# Antibody Fv variants against an HTH-like domain-containing protein from Bacteroidota

Target sequence: MYNNAPPKKLVVMIHLFGIQYSEEVRKAGLKEVVAAAGLSHHLQAELNKGVNLGEYVIVRDPWKSRS

Starting Fv, numbered sequentially along each chain: VH: QVQLPESGPRLVKPSETLSLTCSVSGESSPDDPYIDTWIRQHPGKGLEWIGNIFPNGDTNYSPSLKTRLTISIDTSKNQFYLRLNSATAADTAVYYCARATPLEDDDDDSQYHIVVWGQGTTVTVSS VL: DIVMTQSPLSLPVTPGEPASISCRSSQSLQDAFGNNQLDWYLQKPGQSPQLLIYLASNRVSGVPDRFSGSGSGTYFTLKISRVEAEDVGVYYCMQFLKAPDTFGQGTKVEIK

This is the structural model for those sequences.
């Protein structure tokens, strides 16, 4: 028996989105981005966590060399 | 268990500021996620959401109250506050503080739900 | 603002009989992942509200299984299969997809 994707995976995806697009989110504003993404405004703090992590964390491998 | 007693003056004169404090006490971890919320209920009427505040100080306000409303938080005291300027008789209500958290007994749900409510305090705005 | 409309507003029930409460929203309450941002609360006489059903259909731990929620999008239903005396009070649906959070007007369930 399967379940819908767990909400904790949803929050991780919100964090990754904030990391990847942190500058765009800062320009547009947290409330506006959460609303445009079709997410509850209760998740505004989770997006902010991702945005803040984007200053320190890269989603991609930092050793991506051509091969 | 988490408790949210409300405190502040129960009688407010028209044009003055309605000010309430919610003190958060009981078993909680400082790392537990939460959103603190004010909700009111006019006499004989339903529930009205006033606004909320996140631990970082970000707020959302009801548009009908936004120009008069300030919600603030002091995480070091475990308190959050309601200020409603220019009070009128229409602000007479029972005021609840409440806390939205994920449900700890549902591993699949990370969404915030208003789980804990204060007992409510009646504020009357009258001459 | 998303307007929440409950029906009926008053629901007298004979003990042991079923009760059904509907809640309609002016906009879809589904988030980007298809989850309905709709909770149900019960306010018993003289008490603060308490969460009963979350995300349209999930019972909070400790809520009797005679309570069930269903619906999606803009139309939601709370059912009590056999009303007991302890079930009296005012039931509210609440949406939390878009600020401000908004409640329905409430449905007063009472024993007749």
């Amino acid at each position: 028996m399967y379940n819908n994707a767990p909400p904790k995976k949803l929050v991780v995806m919100i964090h990754l989105f904030g990391i990847q697009y942190s500058e765009e989110v800062r320009k547009a504003g947290l409330k506006e981005v959460v609303a445009a993404a079709g997410l509850s405004h209760h998740l505004q703090a989770e997006l902010n966590k991702g945005v803040n992590l984007g200053e320190y964390v890269i989603v991609r491998d930092p050793w991506k060399s051509r091969s | 268990q988490v408790q949210l007693p409300e405190s502040g003056p129960r009688l407010v004169k028209p044009s003055e500021t309605l000010s309430l404090t919610c003190s958060v006490s009981g078993e909680s971890s400082p790392d537990d996620p939460y959103i603190d919320t004010w909700i009111r209920q006019h006499p004989g009427k339903g529930l009205e959401w006033i606004g909320n505040i996140f631990p970082n100080g970000d707020t959302n306000y009801s548009p009908s109250l936004k120009t008069r409303l300030t919600i603030s938080i002091d995480t070091s005291k475990n308190q959050f506050y309601l200020r409603l300027n220019s009070a009128t008789a229409a602000d007479t209500a029972v005021y609840y503080c409440a806390r939205a958290t994920p449900l700890e007994d549902d591993d699949d749900d990370s969404q915030y739900h208003i789980v804990v409510w204060g007992q409510g305090t009646t504020v009357t705005v009258s001459s | 603002d998303i307007v929440m409309t409950q029906s009926p507003l008053s629901l007298p029930v004979t003990p042991g009989e079923p009760a059904s409460i509907s809640c309609r929203s002016s906009q879809s309450l589904q988030d980007a992942f298809g989850n309905n941002q709709l909770d149900w609360y019960l306010q018993k006489p003289g008490q603060s509200p308490q969460l009963l059903i979350y995300l349209a259909s999930n019972r909070v731990s400790g809520v009797p299984d005679r309570f069930s929620g269903s619906g999606s999008g803009t139309y939601f239903t709370l059912k009590i299969s056999r009303v007991e005396a302890e079930d009296v009070g005012v039931y509210y649906c609440m949406q939390f997809l878009k600020a401000p959070d908004t409640f329905g007007q409430g449905t007063k369930v009472e024993i007749k």

All structures and binding effects described here were computed, and none was measured.

## VH N52→G/F54→L

VH N52→G/F54→L ranked worse than the starting Fv. In CDR-H2, N52 had grazed target H41 and H42, whereas glycine made no lasting contact. Leucine still lay against target Q44 and A45, as F54 had. New contacts formed with target K31 and K8, but trimming two neighbouring side chains may have loosened the fit.

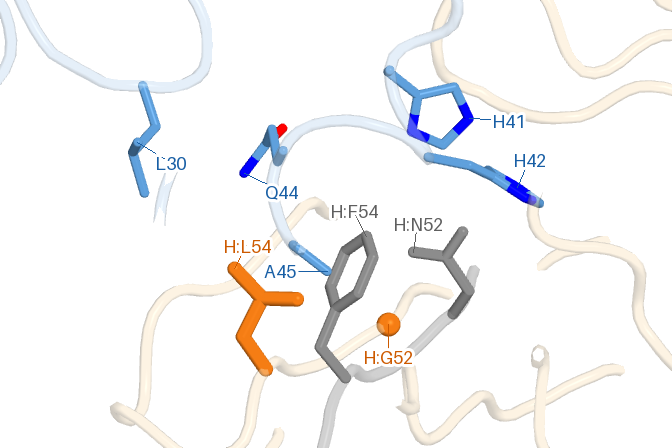
VH N52→G/F54→L near target H41, H42, Q44 and A45, with old side chains gray, new ones orange and target residues blue. Each close-up shows one of several predicted models, with close polar atoms joined by dashes; the text counts only contacts that most of the models share.

## VL L97→S/A99→S

Predicted binding was reduced by VL L97→S/A99→S. These CDR-L3 residues had flanked target H41, L97 through a main-chain hydrogen bond and A99 through packing. The variant could not be placed reliably on the target. Serine has the same backbone groups, so the loss of nonpolar surface was a plausible cause.

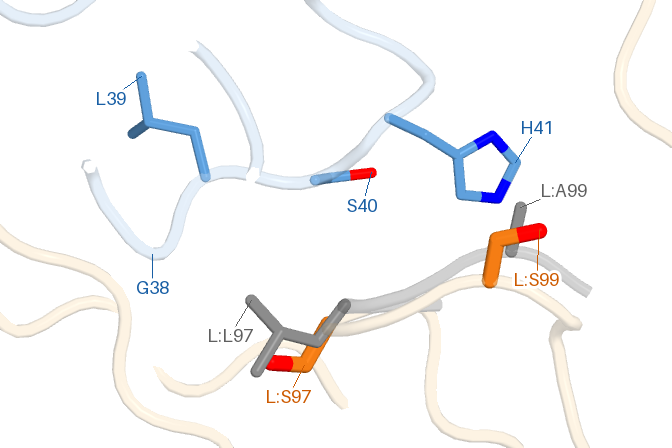
VL L97→S/A99→S beside target G38, L39, S40 and H41.

## VL Q37→M

VL Q37→M was predicted to bind better and became the parent sequence. Both side chains rested on target S40 from CDR-L1, although methionine may have been easier to bury than a polar amide. Elsewhere, VH F54 gained packing on target H42 and VH N60 a hydrogen bond to target K31, while VH W49 and Q111 lost contact with target H41 and L43, respectively.

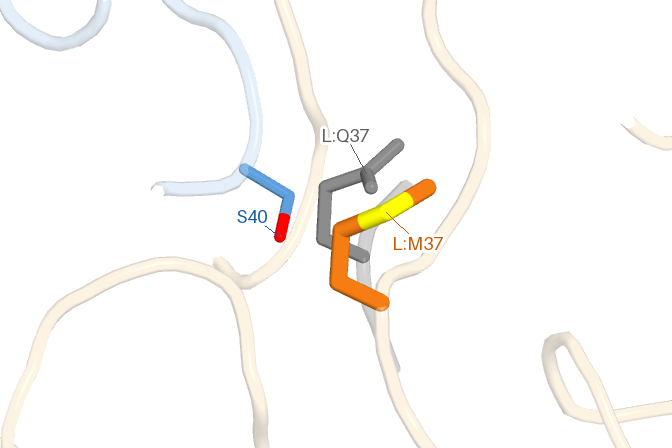
VL Q37→M next to target S40.

## VH P33→S/VL F96→P

Computed binding went up with VH P33→S/VL F96→P, and both swaps were carried forward. In CDR-H1, P33 had only brushed target E46 and K49; serine hydrogen-bonded to K49, as did the backbone of nearby VH D31. In CDR-L3, proline kept the backbone hydrogen bond to target S40 and replaced the phenyl packing on target H42 with another. VH Y112 and VL D101 each lost a bond to H42, and VL M37 left S40. Either swap could have supplied the gain.

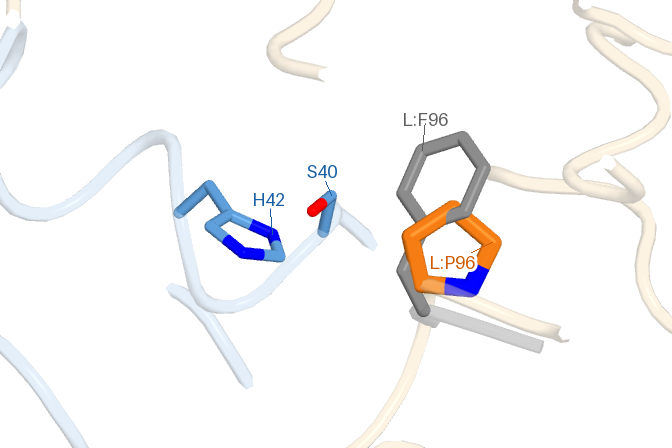
VL F96→P with target S40 and H42.

## VL A32→S

VL A32→S left predicted binding essentially unchanged and was not retained. This CDR-L1 position kept its packing and main-chain hydrogen bond with target G38, and the hydroxyl added bonds to the backbone of target A37 and G38. These perhaps only repaid the cost of removing water from the polar groups.

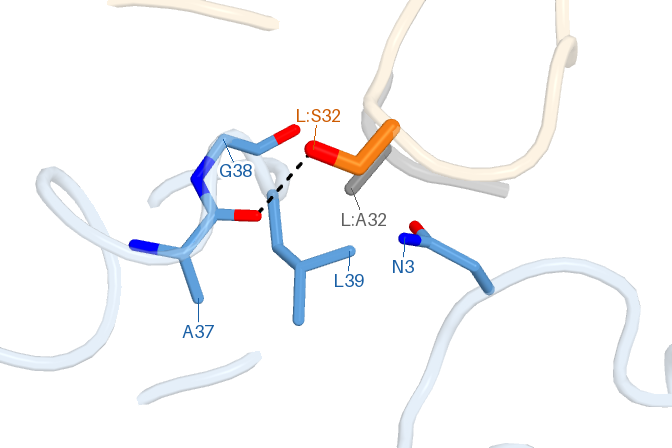
VL A32→S beside target A37, G38 and L39.

## VH S33→G/VL A32→I/F33→G

VH S33→G/VL A32→I/F33→G was expected to be a weaker binder than the parent sequence. VL I32 preserved the bond to target G38 and extended its packing to A37 and L39. However, VL G33 gave up the ring's contacts with target L10 and L39, and VH S33 and D31 no longer bonded to target K49. The losses at the two glycines probably outweighed the added packing.

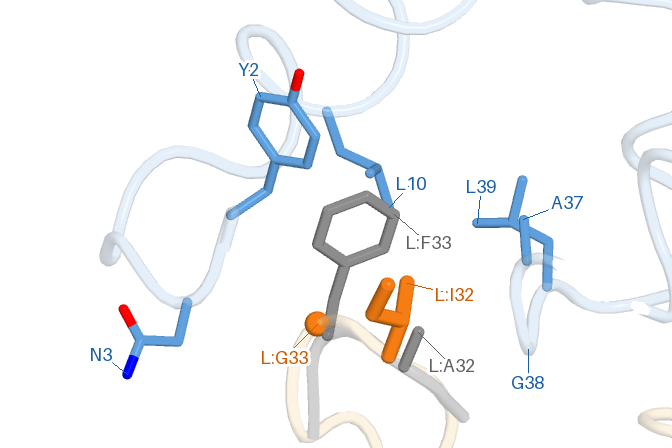
VL A32→I/F33→G near target L10, A37, G38 and L39.

## VH I35→K/Y112→F

VH I35→K/Y112→F ranked far worse, and no dependable complex was predicted. I35 in CDR-H1 had packed against target H42, while Y112 in CDR-H3 had covered target H42, L43 and E46 and hydrogen-bonded to E46. Lysine put a charge at a nonpolar contact and phenylalanine lacked the hydroxyl; either could have been costly.

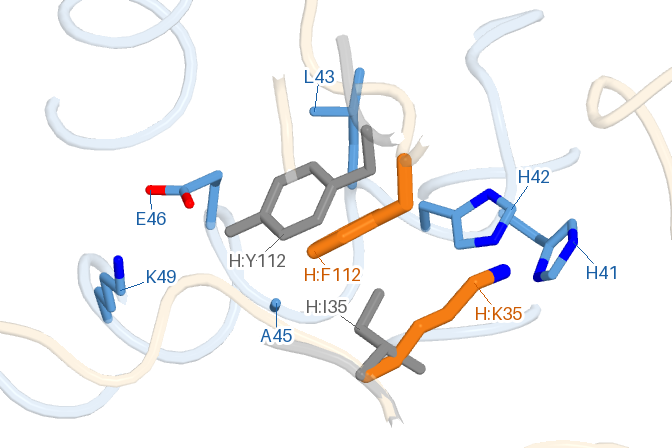
VH I35→K/Y112→F laid onto the parent's pose, near target H41, H42, L43 and E46.

## VH D32→A/VL A32→P/D101→T

Computed binding fell sharply with VH D32→A/VL A32→P/D101→T, and the binding mode became uncertain. VH D32 had been marginal to target K49, but VL A32 had bonded to the target G38 backbone and VL D101, in CDR-L3, to target H41. Proline lacks a backbone NH and threonine lacks a carboxylate, so both bonds may have been compromised.

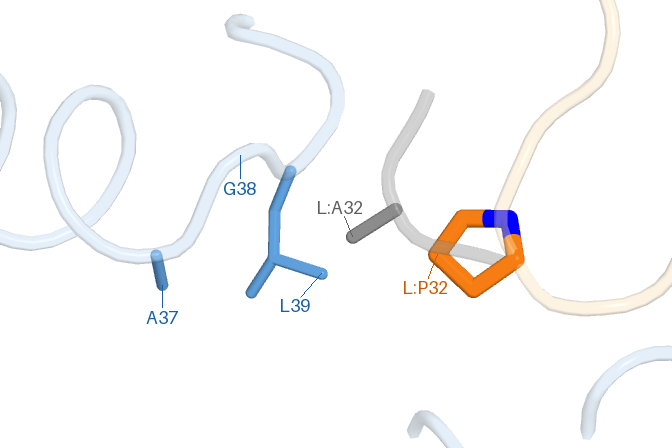
VL A32→P with target A37, G38 and L39.

## VH N52→Y/VL F33→L/L97→Y

VH N52→Y/VL F33→L/L97→Y was predicted to bind worse. VH Y52 turned a glancing contact into packing on target H41 and H42, with a hydrogen bond to H41. VL L33 still met target L10 and L39, and VL Y97 added L39 to its existing contacts with target S40 and H41. Target H42 lost VH F54 and VL P96 but regained VL D101. With so much gained, the contacts did not clearly explain the decline.

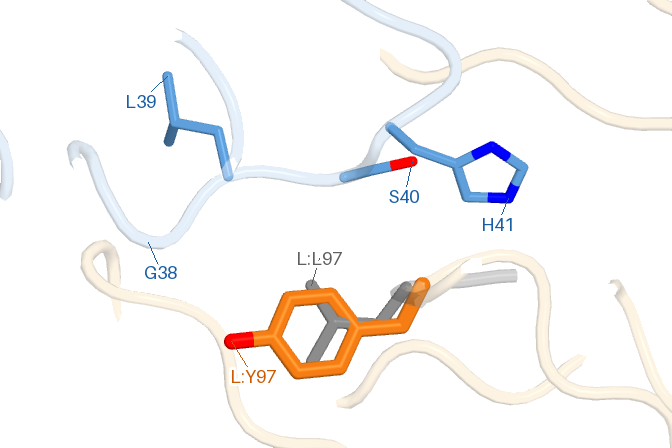
VL L97→Y beside target L39, S40 and H41.

## VH Y112→S/VL F33→Y/L97→I

Predicted binding was greatly reduced by VH Y112→S/VL F33→Y/L97→I. VH S112 made only a backbone bond to target H42, abandoning the tyrosine's packing and its bond to target E46. VL Y33 added target A5 to L10 and L39, while VL I97 kept the bond to target H41 but no longer rested on S40. Removal of the VH ring seemed the likeliest cause, although it was not isolated.

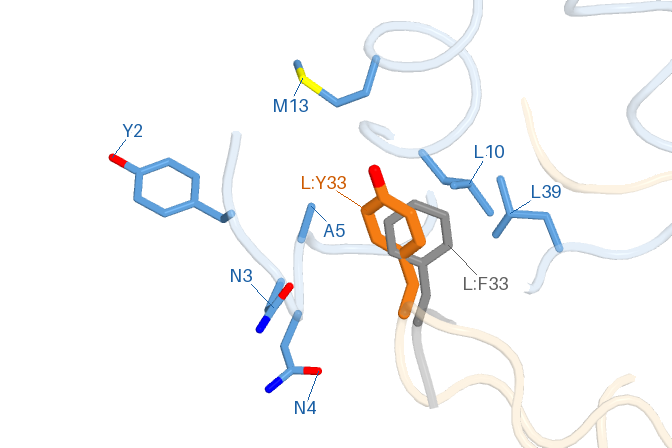
VL F33→Y near target A5, L10, M13 and L39.

## VH Y112→W

On its own, VH Y112→W ranked worse. Tryptophan still covered target H42, L43 and E46 and also reached V11, but made no hydrogen bond to E46. VH D31 and S33 also lost their bonds to target K49. This suggested that extra aromatic surface could not replace a well-placed hydroxyl.

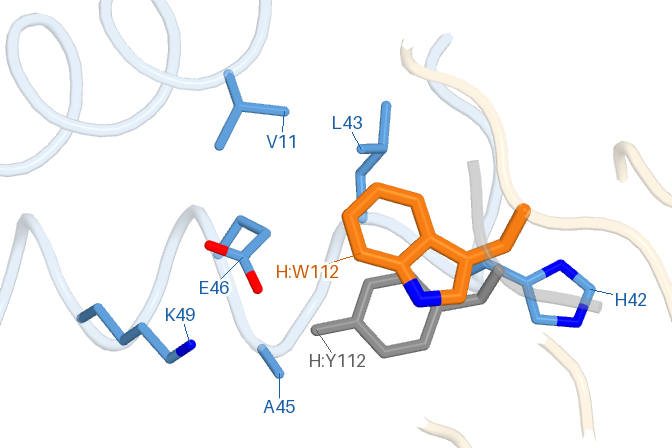
VH Y112→W with target V11, H42, L43, E46 and K49.

## VL N35→Y

With VL N35→Y, computed binding stayed about level, and the parent sequence was kept. This CDR-L1 asparagine had made no persistent contact, whereas tyrosine reached target L10. VL F33 already packed on that leucine, which may explain why a second ring added little.

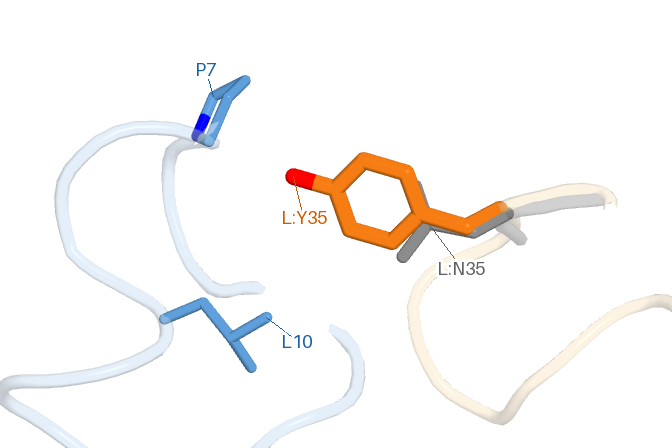
VL N35→Y near target P7 and L10.

## VH S110→G/VL F33→W/N35→Y

Predicted binding was improved by VH S110→G/VL F33→W/N35→Y, which became the parent sequence. Whereas VL F33 had lain on target L10 and L39, tryptophan spread across P7, K9, L10 and M13, and VL Y35 now met target P6. VH position 110 remained peripheral, but its CDR-H3 neighbours engaged: D106 made a backbone hydrogen bond and D107 a salt bridge to target K8, and Q111 packed on target L10.

Because VL N35→Y alone had been neutral, the gain presumably needed the broader indole, the flexible glycine or a combination of the swaps.

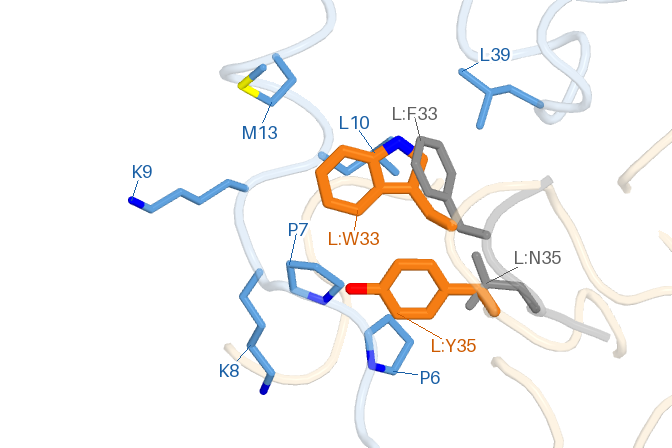
VL F33→W/N35→Y against target P6, P7, K9, L10 and M13.

## VH Y112→R/VL Y35→F

VH Y112→R/VL Y35→F was expected to be a much weaker binder. Arginine formed a salt bridge with target E46 and still contacted H42, but left L43 and brought its charge close to target K49. VL F35 shifted from target P6 to L10, and VH D106, D107 and D109 all released target K8. Both charge repulsion and the loss of K8 may have contributed.

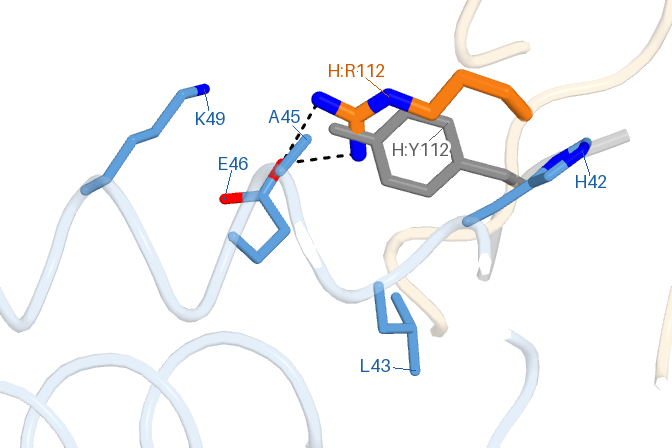
VH Y112→R among target H42, L43, E46 and K49.

## VH I35→R/G110→K/VL Y35→M

VH I35→R/G110→K/VL Y35→M ranked far worse and yielded no trustworthy docked structure. Arginine replaced the compact nonpolar contact with target H42, lysine added bulk and charge near target V11 and L43, and methionine removed the ring from target P6. As with lysine earlier, a long cation at VH 35 may have fitted poorly, but the effects could not be separated.

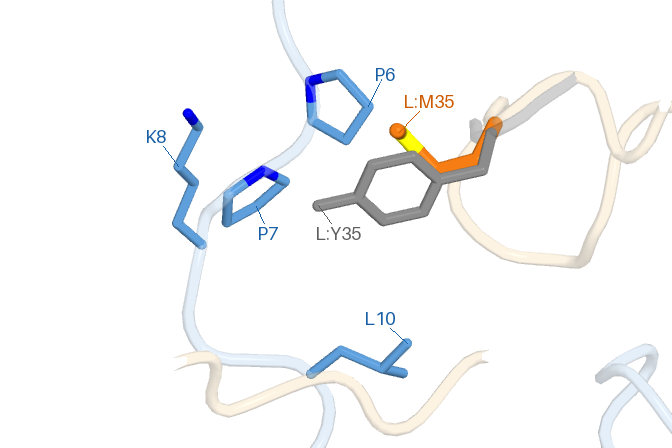
VL Y35→M laid onto the parent's pose, near target P6, P7, K8 and L10.

## Final design and target preferences

The best design carried VH P33→S/S110→G and VL F33→W/N35→Y/Q37→M/F96→P. It ranked far better than the starting Fv, and its interface was predicted with confidence.

Final sequence: VH: QVQLPESGPRLVKPSETLSLTCSVSGESSPDDSYIDTWIRQHPGKGLEWIGNIFPNGDTNYSPSLKTRLTISIDTSKNQFYLRLNSATAADTAVYYCARATPLEDDDDDGQYHIVVWGQGTTVTVSS VL: DIVMTQSPLSLPVTPGEPASISCRSSQSLQDAWGYNMLDWYLQKPGQSPQLLIYLASNRVSGVPDRFSGSGSGTYFTLKISRVEAEDVGVYYCMQPLKAPDTFGQGTKVEIK

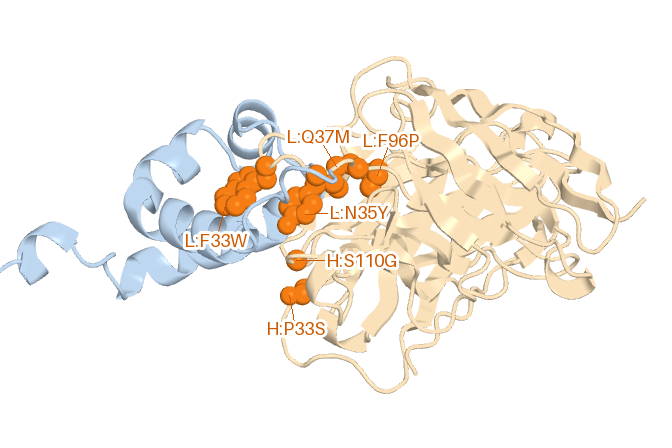
The final complex, with the target pale blue, the Fv pale orange and side chains that differ from the start as orange spheres.

The predictions favored a close fit around target G38–E46. VL A32, P96 and L97 supplied backbone hydrogen bonds, VL D101 offered a carboxylate to target H41, and VL A99, VH I35 and VH F54 provided nonpolar packing around target H41 and H42. Tyrosine was preferred at VH 112, where it combined packing with a bond to target E46. Methionine was favored over glutamine at VL 37, although its contact with target S40 did not persist.

Along target P6–M13, the predictions favored the combination of large aromatics at VL 33 and 35 with a CDR-H3 carrying glycine at VH 110 and aspartates facing target K8. Target K49 and K31 were met by small polar side chains, VH S33 and N60.

Most swaps were tested in groups, so the cautions are tentative. The predictions disfavored variants with a cation at VH 35, any tested replacement of VH Y112, proline at VL 32, glycine at VL 33 or paired serines at VL 97 and 99. An added hydrogen bond or packing contact did not by itself ensure better predicted binding.